# Side-chain requirements of a helical minibinder against ribosomal protein uL23

The surface covered by the binder lay on large ribosomal subunit protein uL23 from an unclassified Candidatus Melainabacteria. It combined a stretch near the N-terminus, a hydrophobic patch further along the chain and the C-terminal loop. The binder was a helical protein of 79 residues. All structures were models, and every effect on binding described here came from calculation, with none measured experimentally.

Target sequence: MAKNISDIIIKPLITEKSTALSQFNKYTFEVAKDASKSAIKNAFEVIFPDRKIKGIQTIKIKGHRRRTKAGYKLPIDSKKAVLTIEGPRIEYFPEVS

Starting binder sequence: PSREAVRRILRLLAERMRRRLGPYYREFRREFERAIREGVSAEEAKRFLRRVARRVRRIAPEASAYVEMQIRMAEEALQ

A model of the two together, with the target as the first chain:
């Protein structure tokens, strides 16, 4: 089973905080929970070969047990990565409103 | 999201794909122009973009990671 680049870096996380961080060339992505910093670096360089990665911070996000009508759901863990880059800004899309 | 917001997102994506794909973009030009001209819903745009991603993987695999990321960013904006 081969791992796809899109299985490592899943999508950008766009929040008030991550938008503020982009002013300092820091971009936040949801990544595979088992992705190493080196895997994230390699995947990012394939996607955006014209940017240099200055740093990678990963943050685990623990899922919480929650009640449903049928009982409890298992927690769903995830991971985010904050990448510090050098080079052109990564352009998002405009908000729809 | 409004029809005009979807159109704006598709126009931006088309421009980014044109730059990255170069001559290979002609394989997608008619489809993008049609979607933009007719105005499509967010759900129609997502289905269209998934088809585009599959075709880029076949036609220009060296650009597929970039295009898939751009499509994911567009899909997030279309929520």
């Amino acid at each position: 089973m081969a791992k796809n680049i899109s299985d490592i870096i899943i999508k950008p996380l766009i929040t008030e905080k991550s938008t503020a961080l982009s002013q300092f060339n820091k971009y936040t992505f949801e990544v595979a929970k088992d992705a190493s910093k080196s895997a994230i670096k390699n995947a990012f360089e394939v996607i955006f070969p014209d940017r240099k990665i200055k740093g990678i911070q990963t943050i685990k996000i623990k899922g919480h047990r929650r009640r449903t009508k049928a009982g409890y759901k298992l927690p769903i863990d995830s991971k985010k990565a904050v990448l510090t880059i050098e080079g052109p800004r990564i352009e998002y899309f405009p908000e729809v409103s | 999201p409004s029809r005009e917001a979807v159109r704006r997102i598709l126009r931006l994506l088309a421009e980014r794909m044109r730059r990255r794909l170069g001559p290979y973009y002609r394989e997608f030009r008619r489809e993008f122009e049609r979607a933009i001209r007719e105005g499509v819903s967010a759900e129609e745009a997502k289905r269209f973009l998934r088809r585009v991603a599959r075709r880029v993987r076949r036609i220009a695999p060296e650009a597929s990671a970039y295009v898939e990321m751009q499509i994911r960013m567009a899909e997030e904006a279309l929520q």

In the starting model, binder helix 1 ran along the target's C-terminal loop, from Glu91 to Val96. Helix 4 lay across target residues between Ile5 and Pro12 and also reached Phe29, Ile47, Phe48 and Phe93. All mutations were in the binder, and each mutant was made from, and compared with, the best design available at that point, termed the parent.

## Helix 1 and the near end of helix 4

R8K replaced an arginine in helix 1 that had no persistent contact with the target. Engineered into the parent, the mutation was predicted to preserve binding. Lys8 likewise stayed clear of the target, so an exchange between two positively charged side chains presumably had little to disturb. The starting design remained the parent.

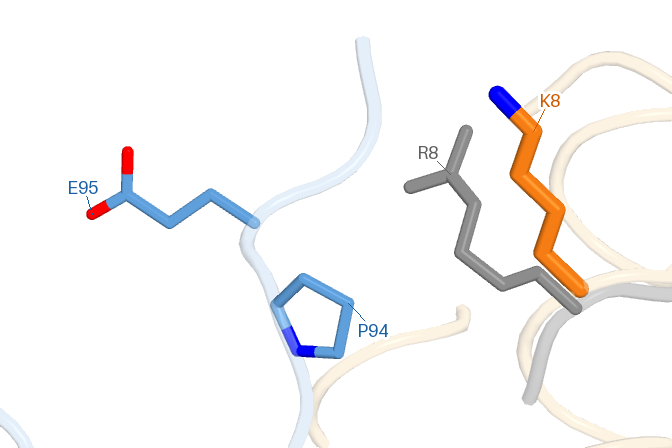
The R8K site near target Pro94 and Glu95, with the old side chain in gray, the new one in orange and target residues in blue. The close-ups each come from a single predicted structure, whose polar contacts are dashed; the text follows the consensus of the predictions, so the two can differ.

A65I enlarged a helix 4 alanine that rested against target Ile5. The computed effect on binding was unfavorable, and Ala65 was kept. The mutant could not be placed reliably on the target, so its contacts were unknown. Isoleucine is bulkier and branches close to the backbone, and it may have prevented the close approach that a single methyl group allowed.

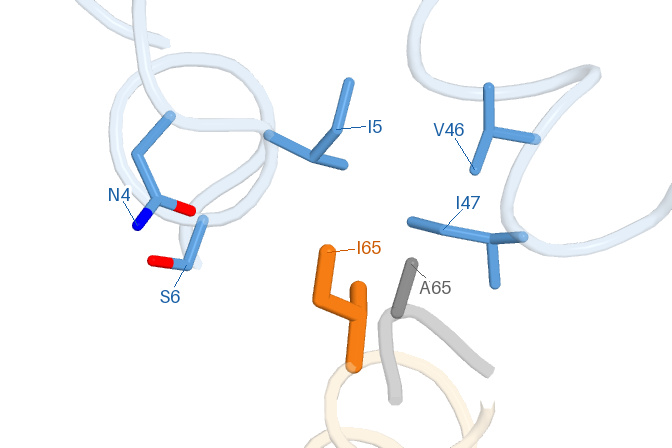
The A65I site with target Ile5, Ser6, Val46 and Ile47.

R20K altered a helix 1 arginine that only grazed target Val46, Ile47 and Pro49. Following this mutation, predicted binding was essentially unaltered. Lys20 formed no lasting contact, which suggested that the marginal contacts of arginine contributed little in this parent. Arg20 stayed in place.

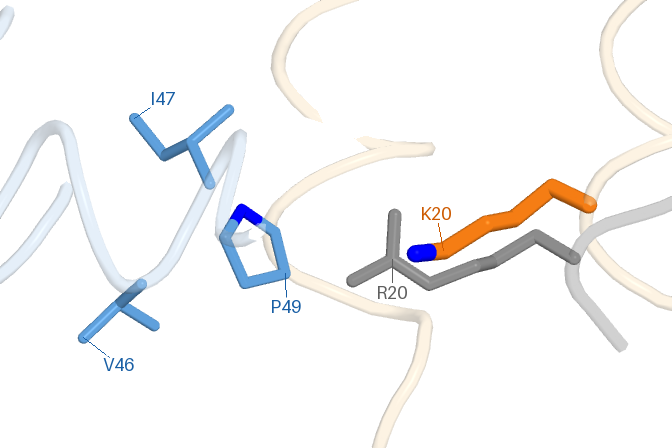
The R20K site with target Val46, Ile47 and Pro49.

I9L exchanged binder Ile9, which lay against target Phe93 from helix 1, for its isomer. For this mutant, modelled binding persisted about unchanged. Leu9 still met Phe93 and also reached Val96, but binder Ala5 lost its contact with Val96, and binder Leu12 its contact with Pro94. The hydrophobic packing appeared to have been redistributed without net benefit, and the mutation was not adopted.

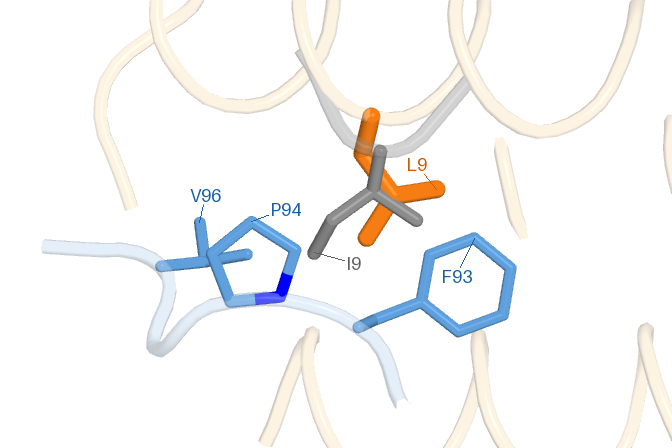
The I9L site with target Phe93, Pro94 and Val96.

Y66L removed the aromatic ring with which helix 4 leaned on target Phe48. Introduced into the parent, the mutation loosened predicted binding and was discarded. No dependable arrangement of the complex emerged. Leucine is hydrophobic but lacks the reach and flat face of tyrosine, either of which may have been needed against the phenylalanine.

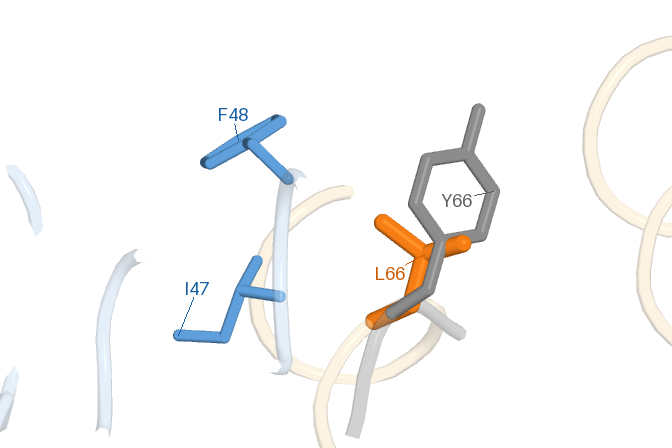
The Y66L site with target Ile47 and Phe48.

## Around target Phe93 and Lys11

L13K placed a charged side chain in helix 1, where leucine had been in contact with target Phe93. Its predicted effect on binding was unfavorable, and the parent was retained. The position of the mutant on the target was uncertain. A plausible cause was the cost of drawing a charged amino group out of water into a nonpolar contact.

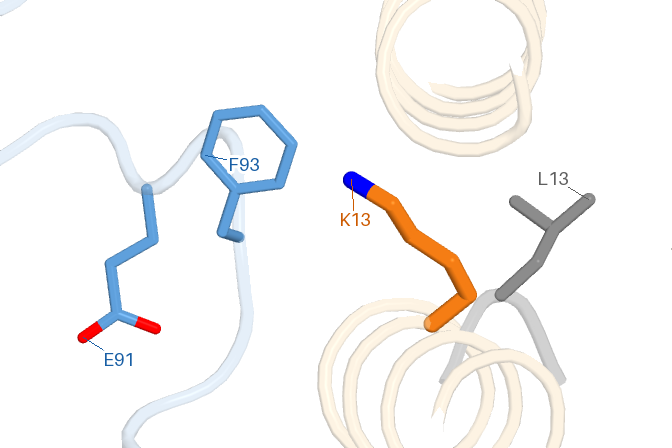
The L13K site with target Glu91 and Phe93.

E76A truncated a helix 4 glutamate that formed a salt bridge with target Lys11. After the mutation, computed binding was much the same. Ala76 had no stable contact with the target, implying that the bridge, as made by glutamate, offered little net advantage. A long, flexible side chain can give up about as much in mobility and hydration as it gains by pairing. Glu76 remained in the parent.

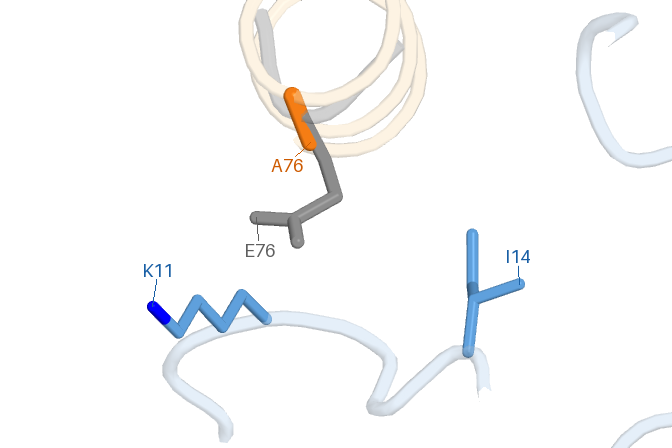
The E76A site with target Lys11 and Ile14.

L13Y put an aromatic side chain in place of the leucine that touched target Phe93. For this mutant, binding was predicted to deteriorate, and Leu13 was again kept. The model gave no trustworthy binding orientation. Although aromatic rings often pair well, the rigid ring and polar hydroxyl of tyrosine may have fitted poorly in a space better suited to a pliable, nonpolar chain.

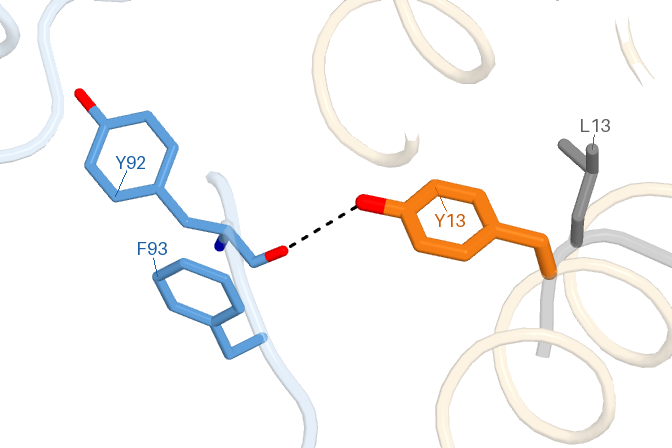
The L13Y site with target Tyr92 and Phe93.

A74I enlarged an alanine that contacted target Phe93 from helix 4. Built into the parent, the mutation tightened predicted binding by a large margin, and this mutant became the new parent. Ile74 still met Phe93, while further contacts appeared elsewhere. Binder Arg20 hydrogen-bonded to the backbone of target Val46 and settled against Pro49, and binder Tyr66 reached target Ile47. The larger hydrophobic group probably filled space beside Phe93 and may have seated both helices more closely on the target.

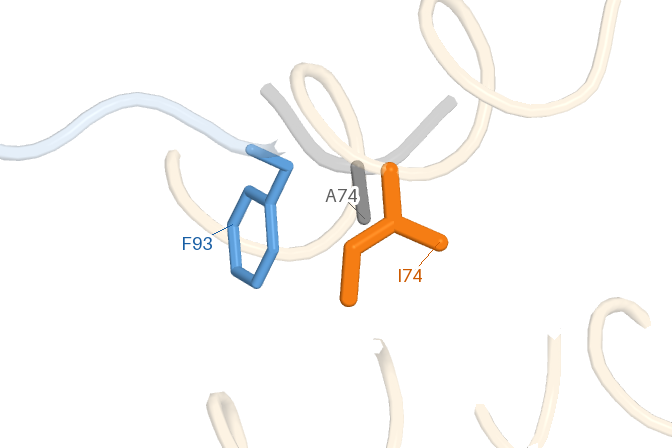
The A74I site with target Phe93.

E76D shortened, by one methylene group, the acidic side chain that lay against target Lys11 and formed a salt bridge with it. The computed effect on binding was favorable, and Asp76 was carried forward with Ile74. Aspartate kept both interactions with Lys11. Binder Ala65 gained a contact with target Ile47, and binder Met69 gained Pro12 and Phe48 while losing Lys11. The shorter side chain may have paired with the lysine at a smaller cost in flexibility, or allowed helix 4 to settle into a better position.

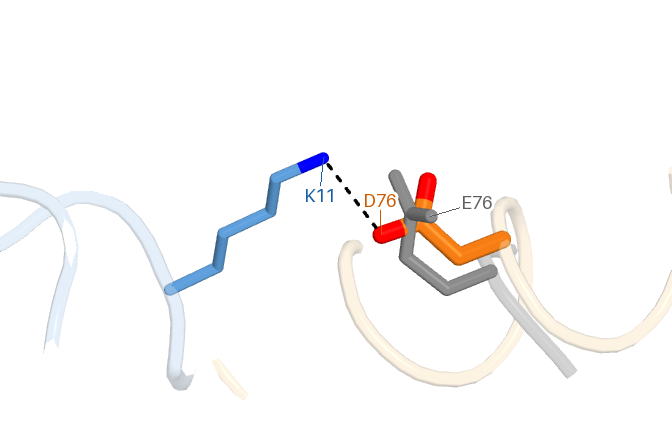
The E76D site with target Lys11.

## The face of helix 4 and the adjoining helices

M69E introduced an acid in helix 4, where methionine nestled among target Ile9, Pro12, Phe29, Ile47 and Phe48. Following the mutation, predicted binding was greatly reduced, and Met69 was retained. The mutant had no well-defined placement on the target. These target residues formed a nonpolar pocket, where a carboxylate would probably have lost its hydration without finding a compensating partner.

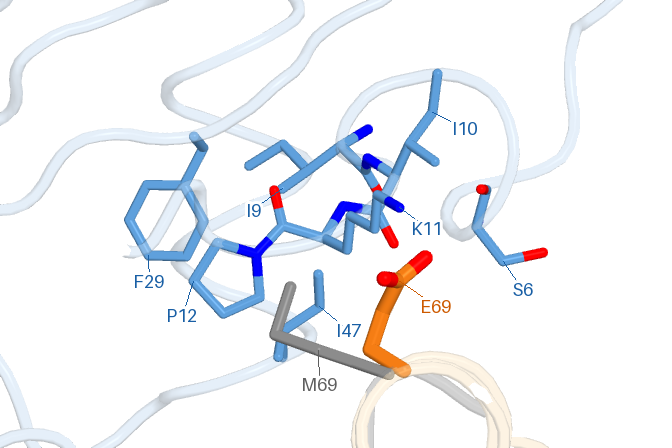
The M69E mutant overlaid on the parent's pose, with target Ile9, Pro12, Phe29 and Ile47.

L13M substituted an unbranched side chain for the helix 1 leucine next to target Phe93. For this mutant, modelled binding improved, and it became the parent, now carrying Met13, Ile74 and Asp76. Met13 touched the same phenylalanine, and no other contact changed, so the contacts alone did not explain the gain. A flexible, uncharged chain with a polarizable sulfur may have conformed better to the ring. That reading also fitted the poorer results with charged lysine and rigid tyrosine, although both were tested in an earlier parent.

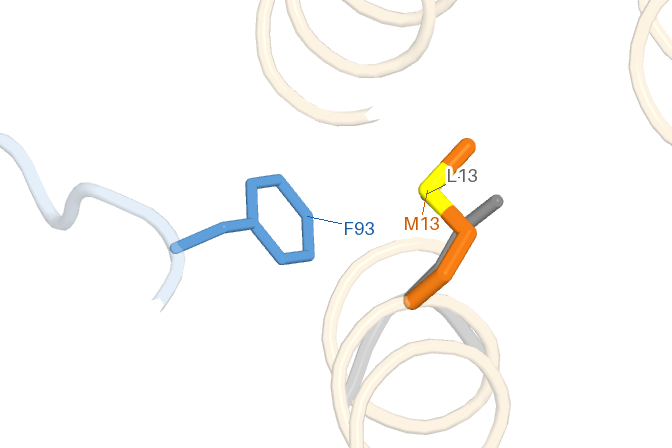
The L13M site with target Phe93.

R72Q replaced a helix 4 arginine that hydrogen-bonded to the backbone of target Ser6 and Ile10 and lay against both residues and Lys11. Engineered into the parent, the mutation was computed to loosen binding and was not kept. Gln72 retained only the contact with Lys11, and binder Glu68 no longer rested on Ser6. Glutamine can donate hydrogen bonds, but it probably lacked the length and the broad guanidinium group needed to span the two backbone sites.

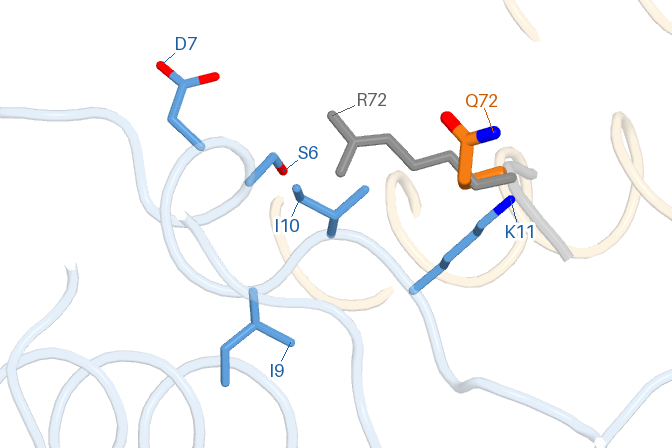
The R72Q site with target Ser6, Ile10 and Lys11.

Y25W enlarged an aromatic residue in helix 2 that made no sustained contact with the target. Its predicted effect on binding was negligible. Trp25 also lay away from the interface, where the larger ring presumably had nothing on the target to engage. The parent was unchanged.

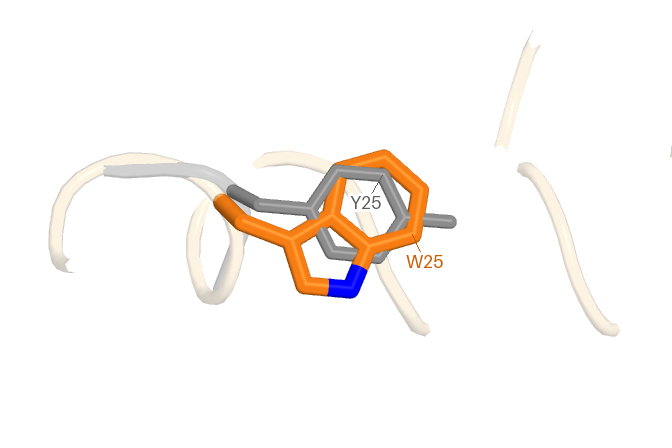
The Y25W site, with no target residue close enough to be drawn.

## The ends of the binder

P1M changed the N-terminal proline, which sat in a loop against target Val96. Following the mutation, predicted binding was reduced, and Pro1 was kept. Met1 still touched Val96, so the contacts offered no clear explanation. The compact, rigid proline ring may have held this exposed contact better than a mobile methionine could.

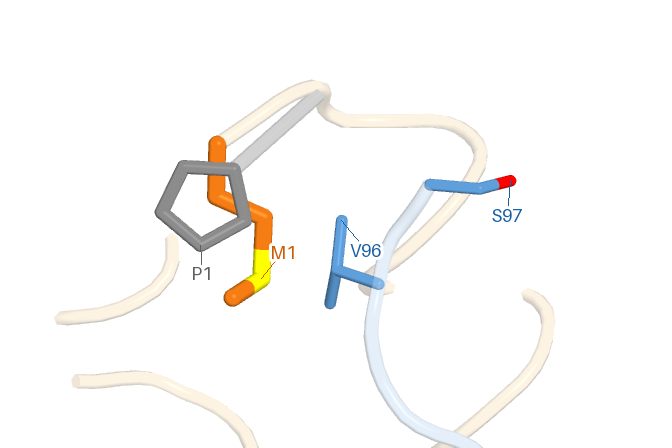
The P1M site with target Val96 and Ser97.

A77G removed the methyl group of an alanine near the end of helix 4 that only brushed target Phe93, Pro94 and Val96. For this mutant, computed binding deteriorated sharply, and Ala77 was retained. Gly77 kept only a faint contact with Val96, which binder Ile9 now also touched. The loss was larger than these small changes would suggest. Glycine favors helices much less than alanine does, so it may have loosened the segment carrying Ile74 and Asp76, as well as leaving a gap near Phe93.

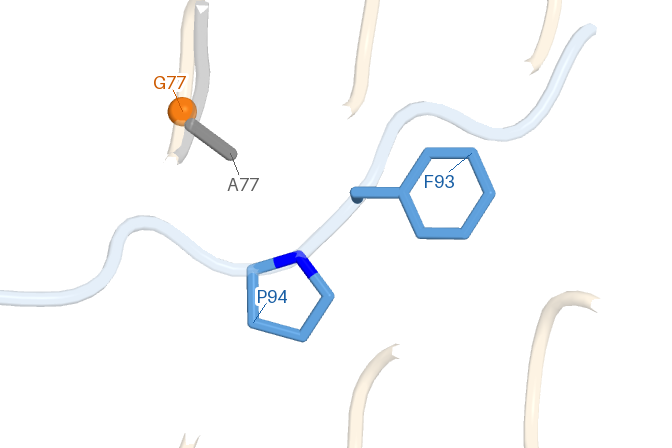
The A77G site with target Phe93 and Pro94.

D76K reversed the charge of the aspartate that lay against target Lys11 and formed a salt bridge with it. Introduced into the parent, the mutation greatly weakened predicted binding and was not adopted. Lys76 made no persistent target contact. Binder Met69 lost Phe48, and binder Glu68 traded its packing against Ser6 for a hydrogen bond. Because alanine had been tolerated in place of glutamate in an earlier parent, repulsion between the two lysines probably added to the loss of the aspartate bridge.

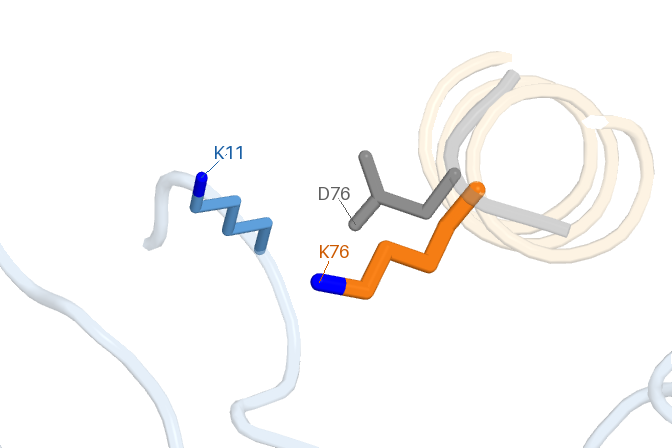
The D76K site with target Lys11.

## The preferred design and the demands of the surface

The best design overall carried L13M, A74I and E76D. Its predicted binding was far better than that of the starting design, and its interface was modelled with confidence.

Final binder sequence: PSREAVRRILRLMAERMRRRLGPYYREFRREFERAIREGVSAEEAKRFLRRVARRVRRIAPEASAYVEMQIRMIEDALQ

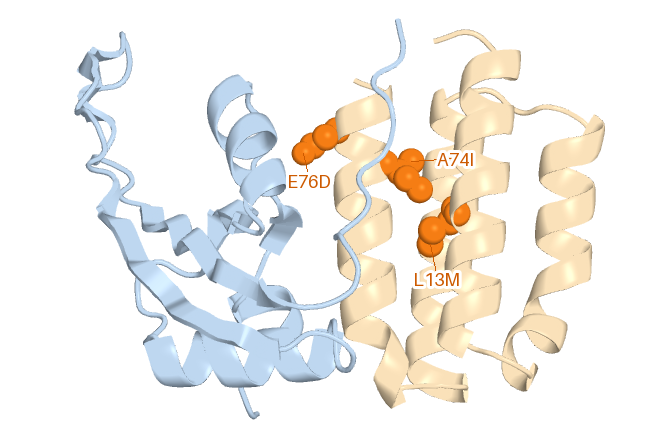
The whole final complex, with the target in pale blue, the binder in pale orange and the side chains that differ from the start as orange spheres.

The predictions favored a binder that gripped two hydrophobic features of the target. The first, Phe93, was enclosed by binder Ile9, Leu12, Met13, Arg16, Gln70, Met73 and Ile74. Here the models preferred isoleucine to alanine at position 74 and flexible methionine at 13, and accepted either isoleucine or leucine at 9. The second, the pocket formed by target Ile9, Pro12, Phe29, Ile47 and Phe48, called for a nonpolar side chain such as Met69, flanked by small Ala65 and aromatic Tyr66.

Around these features, the models favored the long reach of binder Arg72 to the backbone of target Ser6 and Ile10, and a short acid at position 76 opposite Lys11. Binder Arg16 paired with target Glu91 but was never varied, and Arg20 was tested only before it formed its backbone hydrogen bonds, so their contributions in the final design remained unresolved. Pro1 and Ala77 were each preferred to the one alternative tried, whereas conservative changes at positions 8 and 25 made little difference. The predictions argued against lysine or tyrosine at 13, branched bulk at 65, loss of the ring at 66, an acid at 69, glycine at 77 and a positive charge facing target Lys11.